Biochemist: The site on this Rhodococcus nucleotidyltransferase domain-containing protein mixes exposed leucines, methionines and aromatic rings with acidic side chains. How does a nanobody cover the greasy parts without stranding those charges away from water?

The target sequence is: MTGDPEIEHHSGKPRTADTDRLLAVLAAHRSGLRDLAHTYCARDIHVFGSVARGDAGPRSDIDLLASFNGPDYEQLMAMLGFAEQLTELLGVAVDVIARELSVDFVPGPTIALEM

The starting nanobody is: ELQLVESGGGLVQAGGSLTVSCAASGRIYNILLMAWSRQAPGKERELVAGINNAGNTNYADTVKGRFTISRDNAKNTLYLQMNSLKPEDTAMYYCAAVDRNPELGNKLRGYWGQGTQVTVSG

Here is the predicted structure of the unmutated complex.
């Protein structure tokens, strides 16, 4: 398990160096990410956006989809709090979208984060 | 990008009242949900009140009956009327919003404001 990539390569195209960097950041902080997910009750966490497509650039953030508990305002607070703490943990900008608040959103390719 | 700017904070005596506001500006598509949270020194940020685009509200038990959340959709402004203030209400008050962008496949984005300080003495 140590060193095993948790995020599978999505396409046959070469991933950008920035995509590889951002995936490595996620892998390096696996235990902290798991602890924060527990704290915020974040479930079914998937990477989407440029990292999932493999075309991240130098300024790309990490985009995550996750499910949260409770009514919509509790989900808003959880997704923002999780994003804030993940940004602090990972040292890169993280955007989190509550899946249930975004029923009309189609994220494109996703990569499940195995926790 | 959408920006949230809070104002109206200040020093008030226990038992007093204060209104804080949060103006949303910049590129706004469809703000589905807005909320107030607060953070006292050394404590975790906690939800105070929320209001969705249908006008449905919810409040933390600690503020029910004392605080009122409202929003003016024409001005994209969120308000929190705080009555019967107590020293334990002292905190930095933060506005939060979720905006849905139909030009990006209805992608949601969440935003925090920078906060406004409310200090209740006495």

Structural biologist: Every structure and effect we discuss is predicted, and none is measured. Numbering runs sequentially along each chain, not by an antibody scheme. Initially, the binder's CDR1, CDR2 and framework meet a target helix bearing Y73, L76, M77 and L80, while CDR3 also reaches target F48, I97 and L101.

Biochemist: The first round is G110D, at a CDR3 glycine that grazes target M79 and L80. Should it keep, gain or lose binding?

Structural biologist: It is predicted to lose a great deal, so the start remains the current lead. No reliable binding arrangement emerges. Probably there is little room for a side chain against that helix.

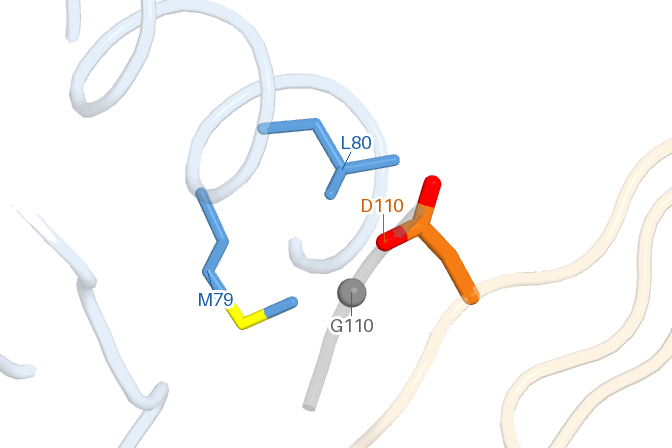
G110D near target M79 and L80, with the old residue gray, the new one orange and target residues blue, as in all close-ups. In every panel, a dashed line is a polar contact in that particular model; the discussion ignores those that don't recur across predictions.

Biochemist: N52 in CDR2 lightly touches target D72. True or false: N52R would favor binding.

Structural biologist: False; it is predicted to disfavor binding strongly. The variant cannot be placed with confidence. Arginine beside aspartate sounds attractive, but its bulk may not fit here.

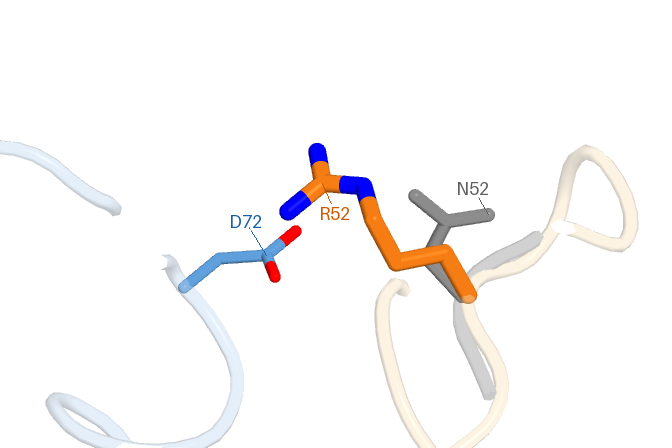
N52R near target D72, with the variant laid onto the earlier design's pose.

Biochemist: L108 in CDR3 rests against target L101 and S102. Summarise the consequence of L108V.

Structural biologist: Enhanced binding is predicted, and this becomes the current lead. Valine keeps target S102 and trades L101 for I97. A shorter side chain, branched near the backbone, may fit this spot better.

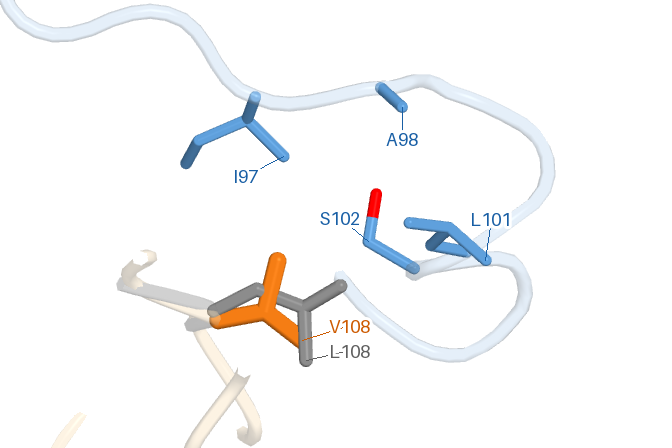
L108V with target I97, A98, L101 and S102.

Biochemist: In CDR3, A97 grazes target L76, and R109 forms a salt bridge with target D95. Would A97F+R109T be preferred over the current lead?

Structural biologist: No; neither is expected to bind better, so the pair is dropped. Binder F97 finds no consistent partner, T109 only brushes target D95 and I97, and the pose shifts. Binder L32 gains target L76, binder L33 trades target D72 for M77, binder S37 trades target M77 for a hydrogen bond to E84, and binder L47 loses target Y73. These changes may offset one another.

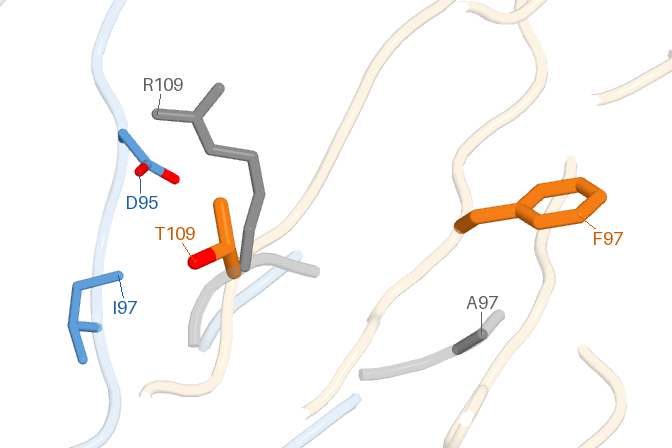
A97F+R109T with target D95 and I97.

Biochemist: V98 in CDR3 sits against target L76. Does V98L make this a better binder?

Structural biologist: Yes, by prediction it does, and it carries forward. Leucine keeps target L76 and adds M79 and L101. Its extra reach plausibly buries more of this hydrophobic patch.

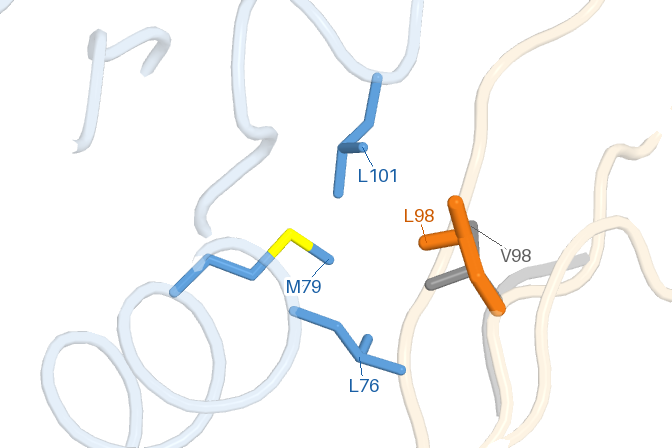
V98L with target L76, M79 and L101.

Biochemist: G50 in CDR2 just reaches target Y73. Is G50D expected to keep, gain or lose binding?

Structural biologist: It is expected to lose binding, so glycine stays. The aspartate does lie against target Y73, but that contact may not repay the cost of stripping water from a carboxylate.

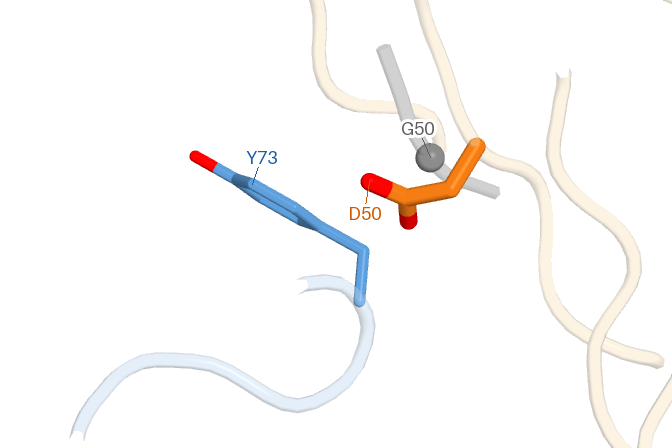
G50D with target Y73.

Biochemist: Binder V108 contacts target I97 and S102. True or false: V108T would favor binding.

Structural biologist: False; predicted binding is about the same, and valine stays. Threonine loses target I97 but touches S102 and hydrogen-bonds to it. It resembles valine in shape, so shape may matter more here than greasiness.

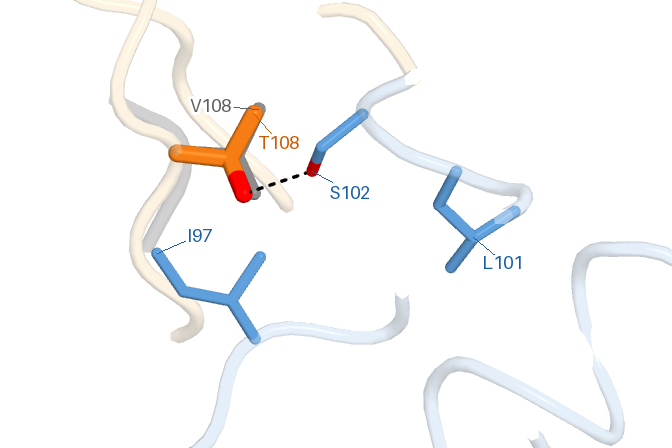
V108T with target I97, L101 and S102.

Biochemist: Y111 in CDR3 skims target L80. What is the consequence of Y111K, in brief?

Structural biologist: Essentially unaltered binding in the model, so the current lead stands. Lysine also skims target L80, while binder R45 loses contact with target M77. The ring apparently contributes little.

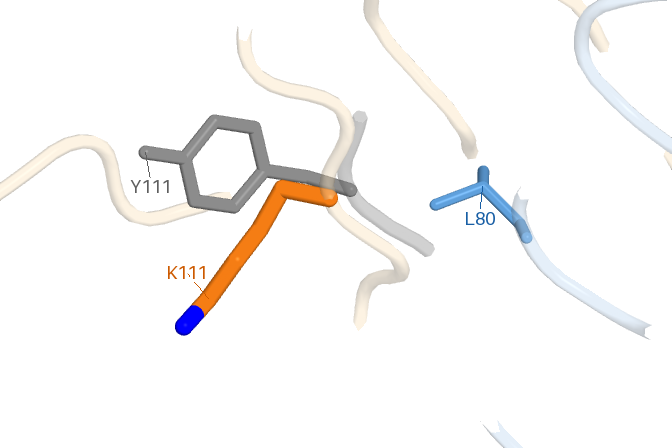
Y111K with target L80.

Biochemist: Binder G110 now lightly touches target L76, M79 and L80. Would G110F be preferred over the current lead?

Structural biologist: No, the current lead is predicted to bind far better. The variant has no dependable pose. Phenylalanine suits those hydrophobic neighbors chemically, which suggests that the obstacle is space, or a backbone shape that needs glycine.

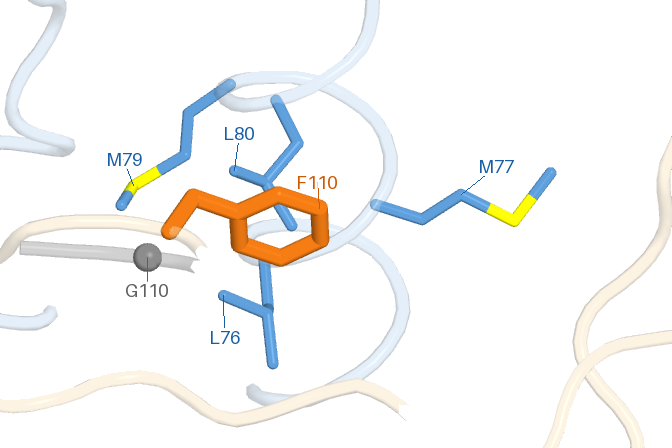
G110F near target L76, M77, M79 and L80, with the variant laid onto the earlier design's pose.

Biochemist: R100 in CDR3 forms a salt bridge with target D104, and binder G110 has those same light contacts. Does R100K+G110V make a better binder?

Structural biologist: No, a far worse one by prediction, with no trustworthy pose. The other replacements of G110 make valine the suspect, but this round cannot separate it from R100K.

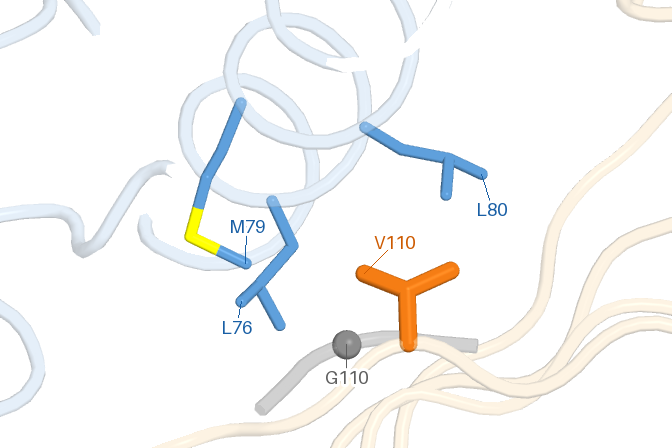
G110V with target L76, M79 and L80.

Biochemist: L33 in CDR1 contacts target D72, Y73 and L76. K107 in CDR3 lies against target F48, I97 and F105, with salt bridges to D63 and D95. Should L33M+K107R keep, gain or lose binding?

Structural biologist: It is predicted to gain, and both replacements join the current lead. Each keeps the same partners, and binder I51 adds a backbone hydrogen bond to target Y73. Flexible methionine may settle more snugly, or arginine's broad charged group may span the two acids better, but neither can be credited alone.

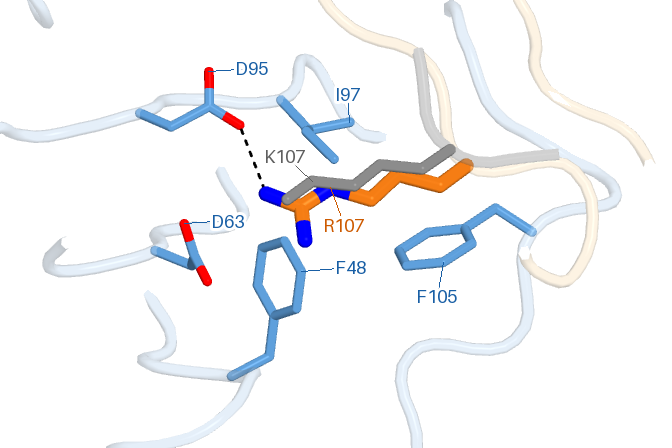
K107R with target F48, D63, D95, I97 and F105.

Biochemist: In this lead, binder G110 grazes target M79 and L80. True or false: G110F would favor binding in this background.

Structural biologist: False; computed binding is far worse. The binder adopts a different pose, with F110 against target E74 and M77. Presumably the original arrangement cannot accommodate the ring.

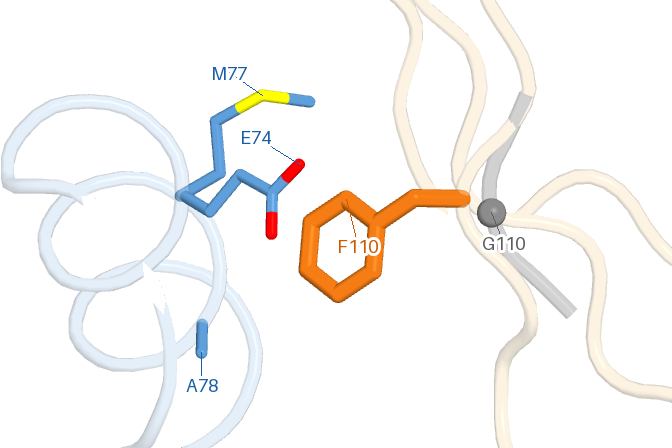
G110F with target E74, M77 and A78, with the old binder laid onto the new pose.

Biochemist: Binder R109 now only brushes target D61 and D95. Summarise the consequence of R109Y.

Structural biologist: Predicted binding is much the same, and arginine stays. Tyrosine brushes target D95, and binder L47 picks up target E74. As with the earlier threonine variant, a positive charge here seems dispensable.

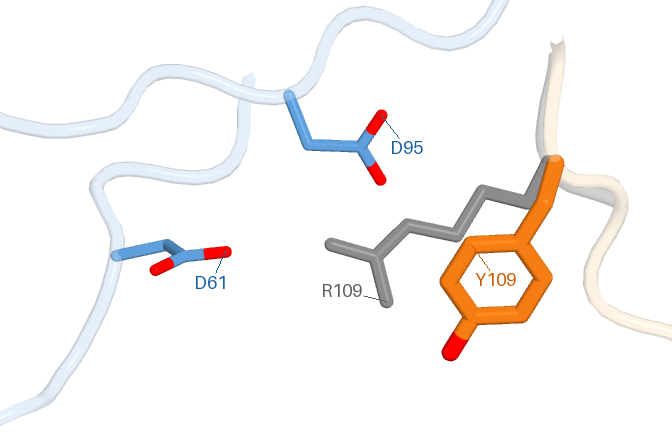
R109Y with target D61 and D95.

Biochemist: Binder L98 nestles among target L76, M79 and L101. Would L98S be preferred over the current lead?

Structural biologist: No, the current lead is expected to bind better. Serine retains only target L76, probably leaving the patch underfilled. Binder I51 loses its hydrogen bond to target Y73, and binder R107 its salt bridge to target D63. Binder V108 exchanges target I97 for L101 and a backbone hydrogen bond to S102.

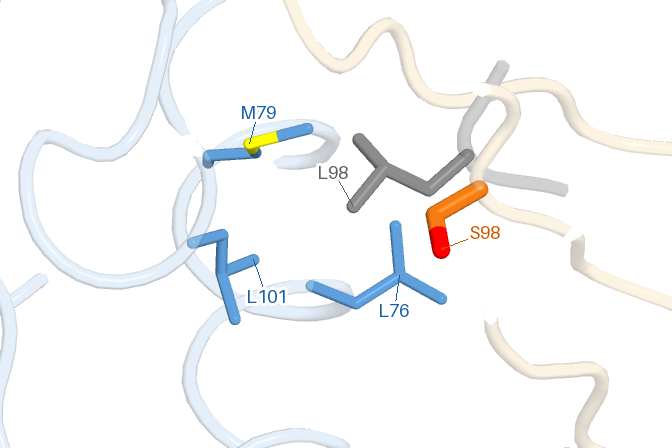
L98S with target L76, M79 and L101.

Biochemist: N58 in CDR2 leans on target Y73. Does N58D make this a better binder?

Structural biologist: Yes, according to the prediction, and it becomes the current lead. Aspartate still leans on target Y73. Binder L47 gains target E74, while binder I51 loses its backbone hydrogen bond to target Y73. These contacts do not clearly explain the gain.

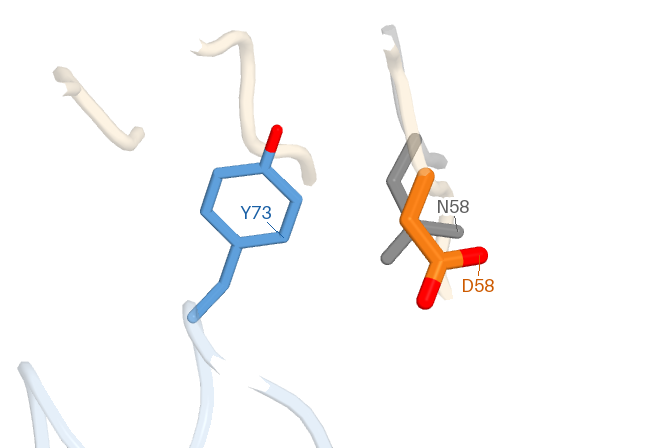
N58D with target Y73.

Biochemist: Binder L98 still contacts target L76, M79 and L101. Would you expect L98K to keep, gain or lose binding?

Structural biologist: A large loss is predicted, so leucine stays. Lysine keeps only target L101; binder L47 also loses target E74, and binder V108 loses target I97. Placing a charge among hydrophobic side chains is probably costlier than underfilling the space.

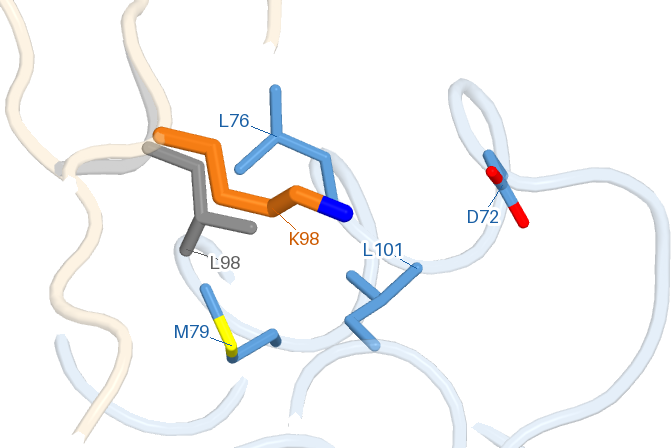
L98K with target D72, L76, M79 and L101.

Biochemist: T57 in CDR2 grazes target Y73, as binder Y111 does target L80. True or false: T57D+Y111F would favor binding.

Structural biologist: False; modelled binding hardly changes, and the pair is not kept. Both new residues make the same glancing contacts, which suggests that these positions are peripheral.

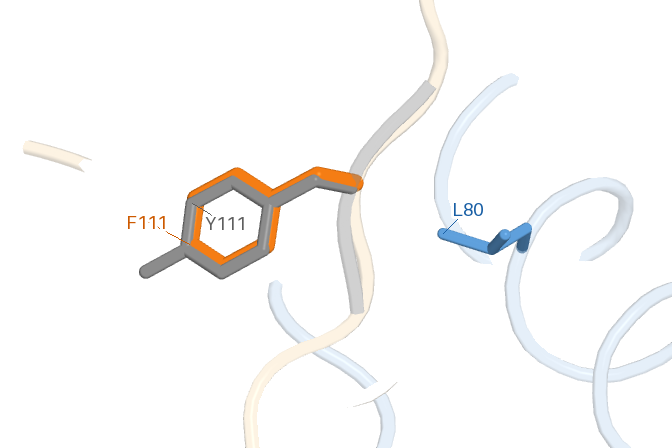
Y111F with target L80.

Biochemist: Which design comes out best overall?

Structural biologist: The one carrying L33M+N58D+V98L+K107R+L108V. It is predicted to bind far better than the start, and its interface is modelled with confidence.

Its sequence is: ELQLVESGGGLVQAGGSLTVSCAASGRIYNILMMAWSRQAPGKERELVAGINNAGNTDYADTVKGRFTISRDNAKNTLYLQMNSLKPEDTAMYYCAALDRNPELGNRVRGYWGQGTQVTVSG

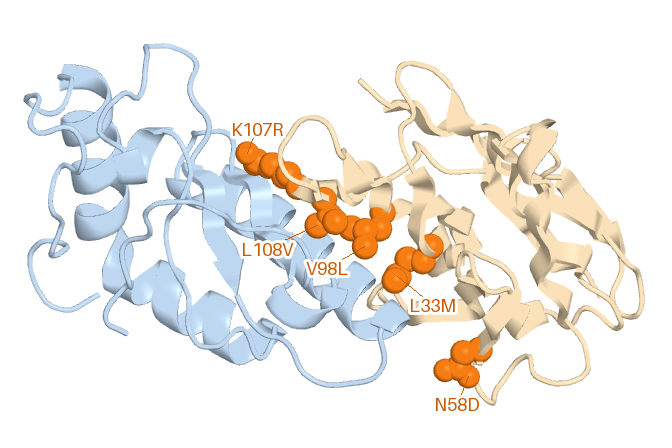
The final complex, with the target pale blue, the binder pale orange and the side chains that differ from the start as orange spheres.

Biochemist: So what does this target want from a binder?

Structural biologist: The predictions favor well-fitted hydrophobic cover for the helix. The clearest case is leucine at binder position 98, spanning target L76, M79 and L101. Binder M33 also covers target Y73 and L76, while framework L47 and W112, which are not varied, meet target M77. Binder position 108 favors a compact branched residue, valine or threonine, and position 58 favors aspartate over asparagine beside target Y73.

Where greasy and acidic groups adjoin, binder R107 serves both, lying against target F48, I97 and F105 while pairing with D63 and D95, although its advantage is seen only together with M33. Binder R100 pairs with target D104, and binder positions 57, 109 and 111 appear tolerant.

The predictions also favor keeping glycine at binder position 110, and avoiding serine or especially lysine at 98, aspartate at 50 and arginine at 52. A nearby partner of matching chemistry seems to help only where the new side chain has room.